Researcher: A tryptophan on a helix, with leucines and a proline nearby, marks this site on O-succinylbenzoic acid--CoA ligase from Enterobacteriaceae.

The target sequence is: MTFNDWPWRHWRQRRGEALALRLNNQPLTWRELCARVDALASGFAAQGVMEGQGVALRAYNQPETLLAWLALLQCGARVLPLNPQLPAVLLQALLPALTMQHQLVLNGDVLPGIYRC

The starting minibinder, 72 residues long, is: MEEEEEIIEYQKMFKSGINAIIKALEKFMSDDDDDSRHFIFFLIMLLKEDFDKYQKKIKKLLKKLLKKEKKQ

Co-folded model of the target and the binder:
């Protein structure tokens, strides 16, 4: 299945100007959502995220978390959302054991980071 | 017994990461039409499938970690 088969791309084609999401009370159409996801996915790919790789997404409930998750899926990544408060000792064991090649740490106001295992 | 309760607590923390994404999806979606709701259902199903796949591995790993910590 290619990314063009993902549902949000289907709704962009069919109803691109319809409202898809509200991020911090700002409306996004399907076209705008896809444009943001495309930009993030291109950035993640440039940082070395490749299809089939595992990415631990350490993030709180915030708009950027959803966008990052969709962008990682678009890259073809296996995404594992994690509570950012998990103890570091546990993370050090979990990430290699679950074959996570990257971690993305979101804190609501900085660009996503990529951590290689 | 105490180790089993720690495993449950860490699994709850792991599940809360998934729930944060689900809450974001529910909070930020438009209620305007069926397509937005179908989009959200699809994403929630995708999350739950991935969570189930990883949860068994995480439980086994937590048991290993607690055995290692028995040195303390």
């Amino acid at each position: 299945m290619t990314f063009n088969d993902w549902p949000w791309r289907h709704w962009r084609q069919r109803r691109g100007e319809a409202l898809a999401l509200r991020l911090n009370n700002q409306p996004l159409t399907w076209r705008e959502l896809c444009a943001r996801v495309d930009a993030l996915a291109s950035g993640f790919a440039a940082q070395g995220v490749m299809e089939g790789q595992g990415v631990a997404l350490r993030a709180y409930n915030q708009p950027e978390t959803l966008l990052a998750w969709l962008a990682l899926l678009q890259c073809g990544a296996r995404v594992l959302p994690l509570n950012p408060q998990l103890p570091a000792v546990l993370l050090q064991a979990l990430l290699p054991a679950l074959t996570m090649q990257h971690q993305l740490v979101l804190n609501g106001d900085v660009l996503p980071g990529i951590y290689r295992c | 017994m105490e180790e089993e309760e720690e495993i449950i607590e860490y699994q709850k923390m792991f599940k809360s990461g998934i729930n944060a994404i689900i809450k974001a999806l529910e909070k930020f979606m438009s209620d305007d039409d069926d397509d937005s709701r179908h989009f959200i259902f699809f994403l929630i199903m995708l999350l739950k499938e991935d969570f189930d796949k990883y949860q068994k591995k995480i439980k086994k790993l937590l048991k290993k970690l607690l055995k290692k910590e028995k040195k303390q």

How do they meet?

Modeller: All the structures and binding effects here are computed predictions, with no laboratory measurement behind them. That tryptophan, target Trp69, touches both binder helices. The loop joining them lies by target Trp11 and Arg15, while their far ends cover target Leu90, Leu94 and Leu98.

Researcher: Binder Tyr54, in the second helix, rests against target Leu80, Leu98 and Met100. Is Y54A bad news for binding?

Modeller: Yes, the prediction is worse, so the starting design remains the incumbent, our best so far. The variant has no reliable placement on the target. Alanine is probably too small to cover that hydrophobic patch.

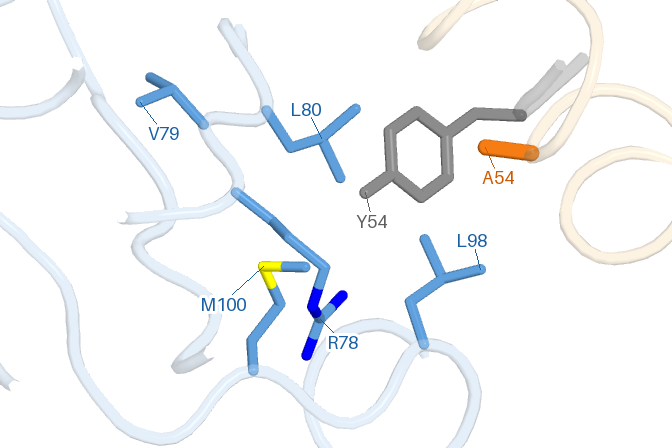
Y54A beside target Leu80, Leu98 and Met100, with the old side chain gray, the new one orange and target residues blue. Only one of the repeated predictions is pictured each time, with dashes for its possible hydrogen bonds; the text follows the consensus of the predictions, so the two can differ.

Researcher: In the binder's loop, Asp35 packs against and hydrogen-bonds to target Trp11, and forms a salt bridge with Arg15. Is D35G expected to increase affinity?

Modeller: Yes, a large increase is expected, and the swap is kept. Glycine only grazes target Trp11, but binder Phe28, Met29 and Ser30 gain contacts with target Asn61, Trp30 and Ala20, respectively. Glycine's backbone freedom may let the loop settle in a way that outweighs the lost polar bonds.

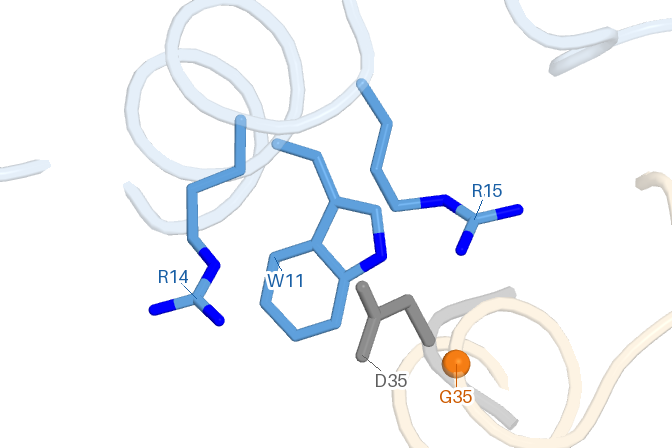
D35G beside target Trp11, Arg14 and Arg15.

Researcher: In the binder's first helix, Ile18 brushes target Pro81, and Leu25 lies on target Leu66 and Trp69. With I18V and L25F, would it hold on more firmly?

Modeller: No, about as firmly in the prediction, so neither is kept. Binder Val18 packs against target Pro81, while Phe25 only skims target Leu66. Gains elsewhere, including a backbone hydrogen bond between binder Lys27 and target Arg22, may offset the lost packing.

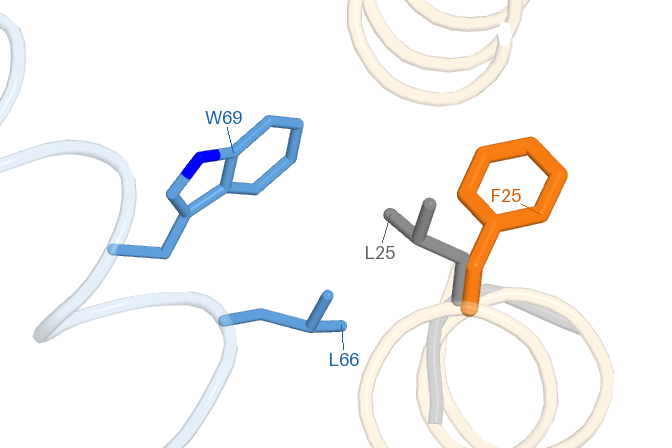
L25F beside target Leu66 and Trp69.

Researcher: Binder Lys27, late in the first helix, just reaches target Arg22. Binder Ser30, in the loop, contacts target Leu19 and Ala20, sharing a backbone hydrogen bond with the latter. Do K27E and S30R improve the binder?

Modeller: It appears not; predicted binding is far worse, and the incumbent stays. No dependable complex emerges, so contacts cannot show whether the charge reversal, the long arginine or both are responsible.

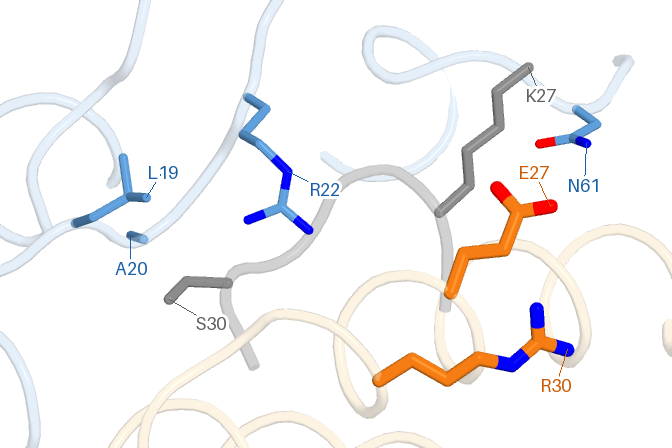
K27E and S30R, laid onto the earlier design's pose, beside target Leu19, Ala20 and Arg22.

Researcher: Binder Phe28 ends the first helix against target Asn61, Gln62 and Pro63, its backbone bonded to that of Arg22. Binder Leu65, in the second helix, touches target Leu90 and Ala93. Rate F28V with L65I: helps, hurts or neutral?

Modeller: Hurts, greatly, in the prediction, so both are dropped. Binder Val28 keeps the backbone bond but shifts onto target Leu21, Arg22, Leu23 and Leu66, and Ile65 meets target Ala93 and Leu94. Binder Ser30 loses its bond to target Ala20. Removing the ring may unsettle the loop, though neither swap is tested alone.

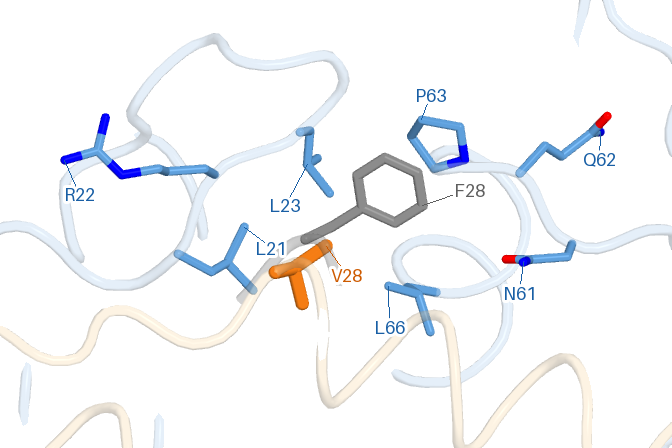
F28V beside target Arg22, Gln62, Pro63 and Leu66.

Researcher: Binder Phe28 is back on target Asn61, Gln62 and Pro63, and Ser30 on target Leu19 and Ala20. Is F28Y with S30P bad news?

Modeller: No, it is predicted to be good news, and both join the incumbent. Binder Tyr28 keeps target Gln62, Pro63 and the backbone bond to Arg22. Binder Pro30 still covers target Leu19 and Ala20, without serine's backbone bond. Perhaps proline stiffens the loop while tyrosine preserves the aromatic packing, but their shares cannot be separated.

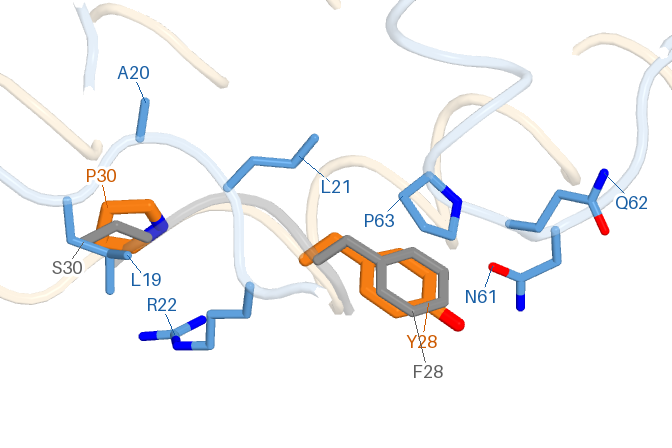
F28Y and S30P beside target Leu19, Ala20, Arg22, Gln62 and Pro63.

Researcher: Binder Ser36, at the start of the second helix, lightly touches target Trp11 and Arg15. Should S36E increase affinity?

Modeller: No, a large decrease is expected, and serine stays. The binder's position becomes uncertain. Glutamate could in principle pair with the arginine, but this spot may lack room for a longer, charged side chain.

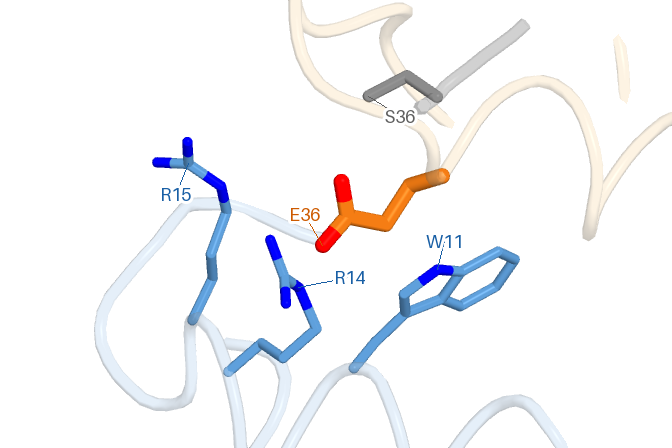
S36E beside target Trp11, Arg14 and Arg15.

Researcher: Further along that helix, binder Leu46 leans on target Met1. Would L46Q give a firmer hold?

Modeller: No, the modelled hold is about the same, so leucine stays. Glutamine finds no lasting partner. Binder Ile44 gains contact with target Trp69, while binder Leu25 loses target Leu66. The original leucine contact seems to contribute little.

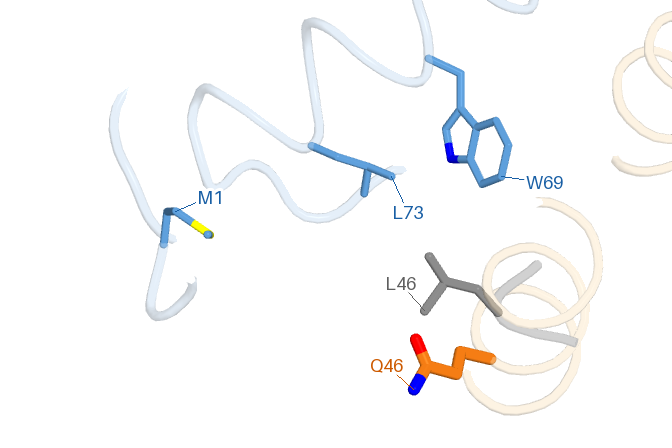
L46Q beside target Met1, Trp69 and Leu73.

Researcher: Binder Tyr10, in the first helix, sits on target Pro87 and Leu90. Is the binder improved by Y10F?

Modeller: It appears not; predicted binding hardly changes, and the incumbent stands. Phenylalanine keeps target Leu90 and lets go of Pro87, suggesting that the hydroxyl is dispensable here.

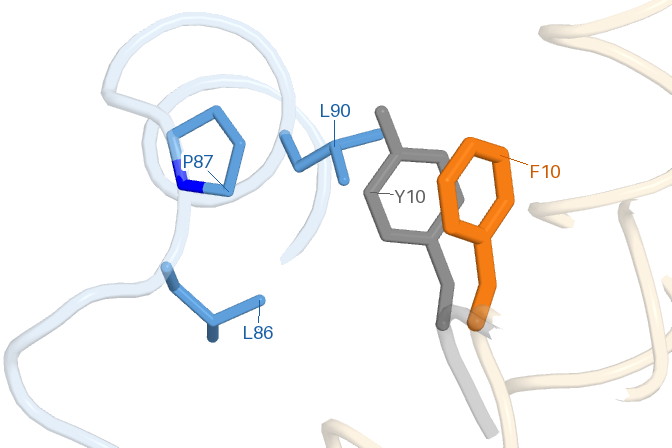
Y10F beside target Leu86, Pro87 and Leu90.

Researcher: Binder Lys23, also in the first helix, makes glancing contact with target Asn61. Does K23H help or hurt, or is it neutral?

Modeller: Neutral, as computed, so lysine stays. Histidine touches the same asparagine just as lightly, and probably neither side chain buries enough surface to matter.

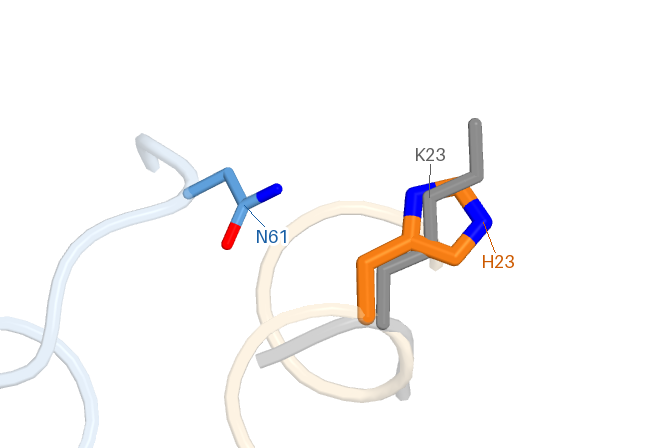
K23H beside target Asn61.

Researcher: Return to binder Tyr10, over target Pro87 and Leu90. Is Y10T bad news?

Modeller: Yes, predicted binding is worse, and the swap is dropped. Threonine still reaches target Leu90, but binder Leu62 no longer does. Since phenylalanine is tolerated, the likely cost is the loss of the ring's broad hydrophobic surface.

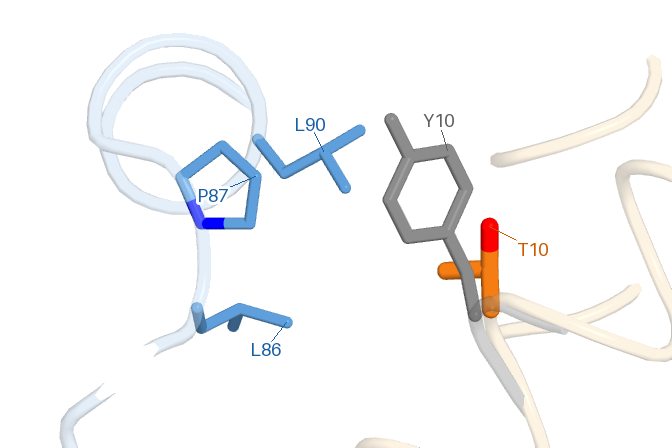
Y10T beside target Leu86, Pro87 and Leu90.

Researcher: This trial pairs Y10F, at that same contact, with F51T in the second helix, where binder Phe51 has no stable target partner. Is affinity expected to rise?

Modeller: Yes, a rise is expected, and both are kept. Binder Phe10 now nestles among target Leu82, Leu86, Leu90, Leu91, Leu94 and Leu98, several of which binder Phe14 gives up. Binder Thr51 meets target Pro81. Y10F alone is neutral, which points to F51T, by itself or in combination. The smaller residue may give the helices room to repack.

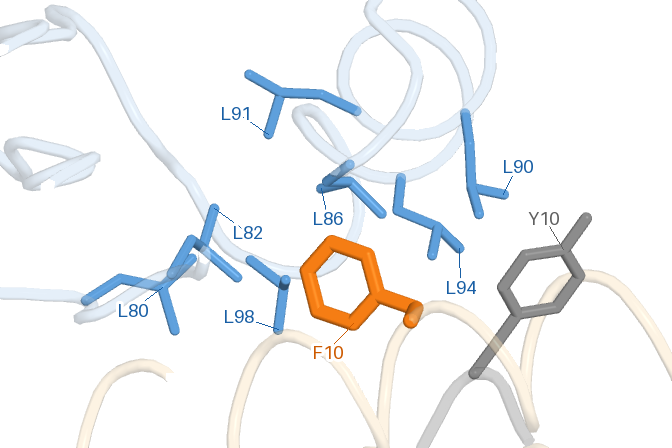
Y10F beside target Leu82, Leu86, Leu90, Leu94 and Leu98.

Researcher: In the binder's second helix, Leu47 contacts target Trp69 and Lys57 contacts target Leu98. With L47W and K57I, would the binder hold on more firmly?

Modeller: No, much less firmly by the prediction, so the incumbent stays. There is no convincing docked arrangement. A bulky tryptophan may crowd target Trp69, although replacing the lysine could also be responsible.

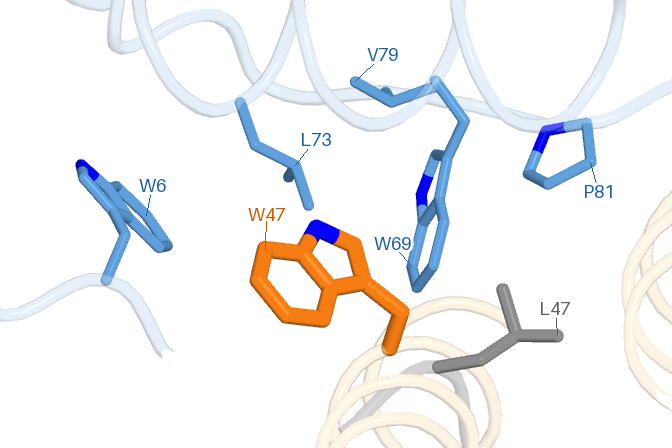
L47W beside target Trp69, Val79 and Pro81.

Researcher: In the binder's loop, Asp33 forms a salt bridge with target Arg15, and Gly35 brushes target Trp11 and Arg15. Are D33P and G35Y an improvement?

Modeller: It appears not; modelled binding worsens sharply, and neither is kept. The binder cannot be placed with confidence. Both swaps restrict the backbone and one removes the salt-bridging charge, so the loop may no longer suit this surface.

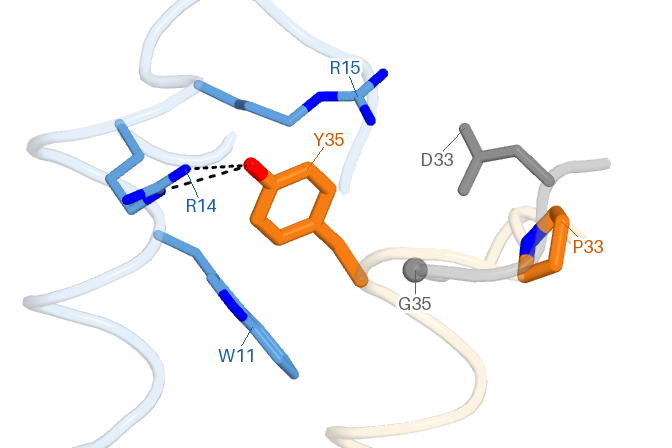
D33P and G35Y beside target Trp11, Arg14 and Arg15.

Researcher: Binder Asp34, in the loop, has no regular target contact, while Leu47 lies against target Trp69. How do you rate D34N with L47Q?

Modeller: The pair helps, according to the prediction, and enters the incumbent. Binder Gln47 hydrogen-bonds to target Trp69 and the backbone of Val79, and packs against Val79 and Pro81. Binder Asn34 meets target Arg15. Glutamine plausibly satisfies polar groups that leucine cannot, though either swap could supply the gain.

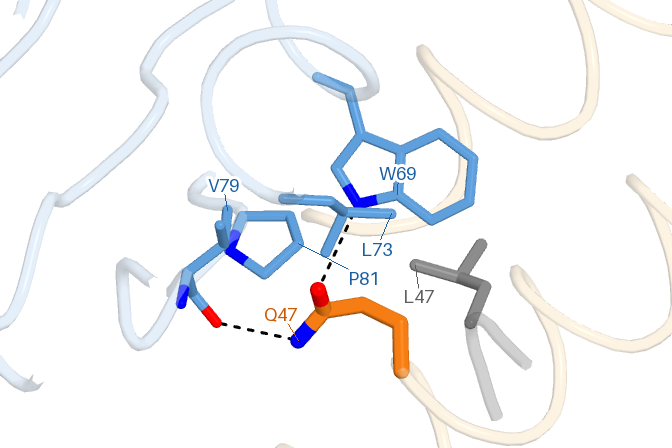
L47Q beside target Trp69, Val79 and Pro81.

Researcher: Binder Phe14, in the first helix, presses on target Leu80, Leu82 and Leu98. Is F14M bad news?

Modeller: Yes, predicted binding is far worse, so phenylalanine stays. Methionine retains only target Leu82, and binder Phe10 and Thr51 lose target Leu90 and Leu80, respectively. A flexible chain, though hydrophobic, apparently cannot span these leucines as the flat ring does.

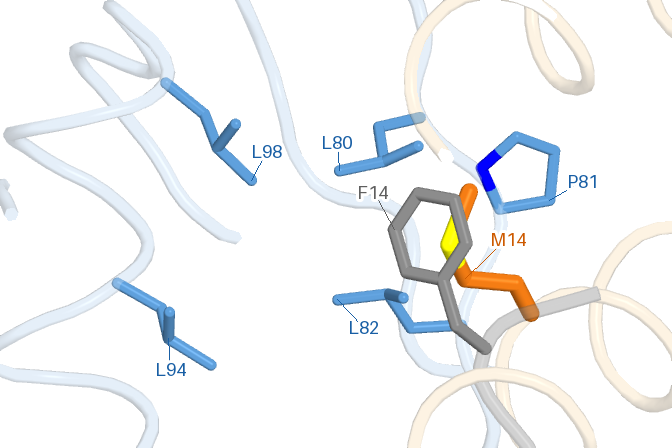
F14M beside target Leu80, Leu82 and Leu98.

Researcher: Binder Glu9, in the first helix, has no persistent target contact, and Met29, in the loop, touches target Leu21 and Trp30. Are E9L and M29F expected to increase affinity?

Modeller: No, a large decrease is expected, and both are dropped. Binder Leu9 finds no partner, while Phe29 adds target Ala20 and Leu66. Binder Phe14, however, loses target Leu98, and Lys23 loses target Asn61. The new ring may shift the binder, or the leucine may be poorly tolerated; the contacts do not settle it.

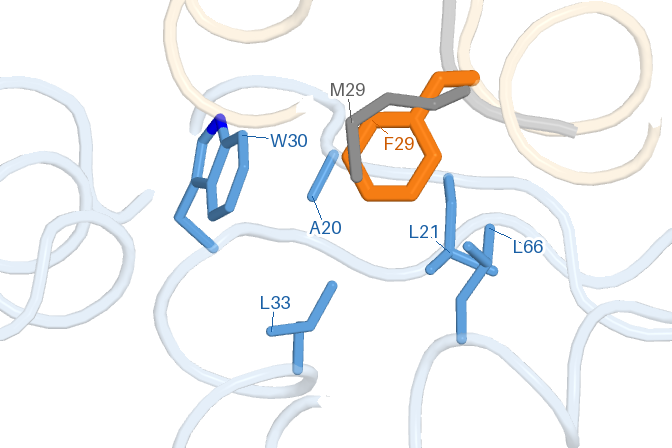
M29F beside target Ala20, Leu21, Trp30 and Leu66.

Researcher: Binder Met29 again touches target Leu21 and Trp30, and Phe39, in the second helix, covers target Pro7 and Trp11. Would M29F with F39M tighten the hold?

Modeller: No, the predicted hold is much weaker, and the incumbent stays. No trustworthy binding geometry emerges. Both trials containing M29F fare badly, which casts suspicion on it, but losing the ring against target Trp11 could matter too.

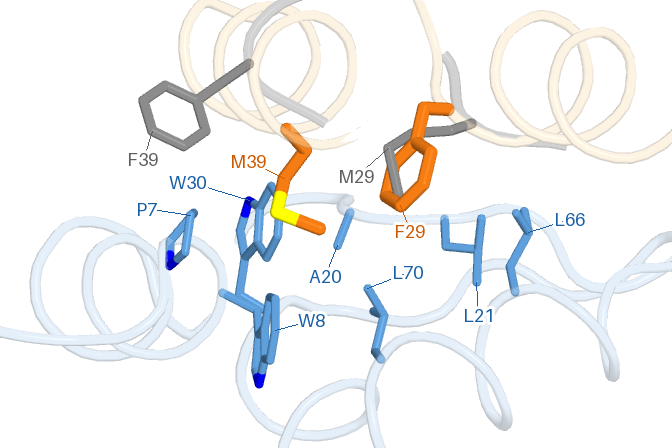
M29F and F39M beside target Pro7, Trp8, Leu21 and Trp30.

Researcher: Which design is best overall?

Modeller: The incumbent carrying Y10F, F28Y, S30P, D34N, D35G, L47Q and F51T. It is predicted to bind far better than the start, with a confidently modelled interface.

Its sequence is: MEEEEEIIEFQKMFKSGINAIIKALEKYMPDDDNGSRHFIFFLIMLQKEDTDKYQKKIKKLLKKLLKKEKKQ

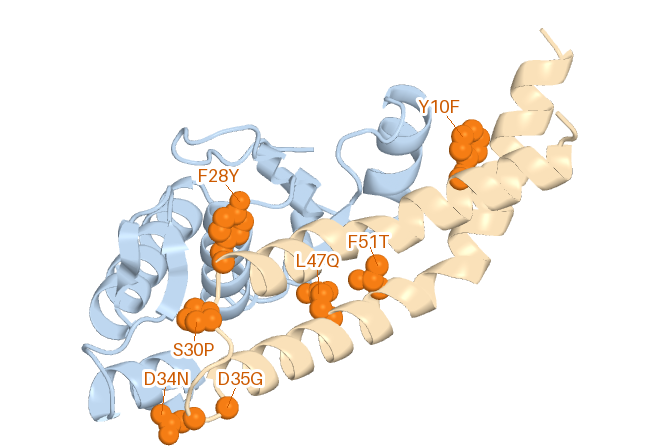
The final complex, target pale blue and binder pale orange, with side chains that differ from the start as orange spheres.

Researcher: What does this target want from a binder?

Modeller: The predictions favor aromatic rings over the target's leucines. Binder Phe14 and Tyr54 share target Leu80 and Leu98, and a ring at binder position 10 covers target Leu90. Threonine is preferred to phenylalanine at binder position 51, at least alongside Phe10.

Around target Trp69, the favored design combines hydrophobic packing from binder Ile21, Leu43 and Ile44 with hydrogen bonds from Gln47. In and around the binder's loop, glycine at 35 and a small serine at 36 have the clearest support. Tyr28, Met29, Pro30 and Asn34 rest on paired swaps, as does Gln47.

The predictions argue against trading the interface rings for smaller or more flexible side chains, against glutamate at binder position 36 and, less certainly, against added bulk at 29, 35 and 47.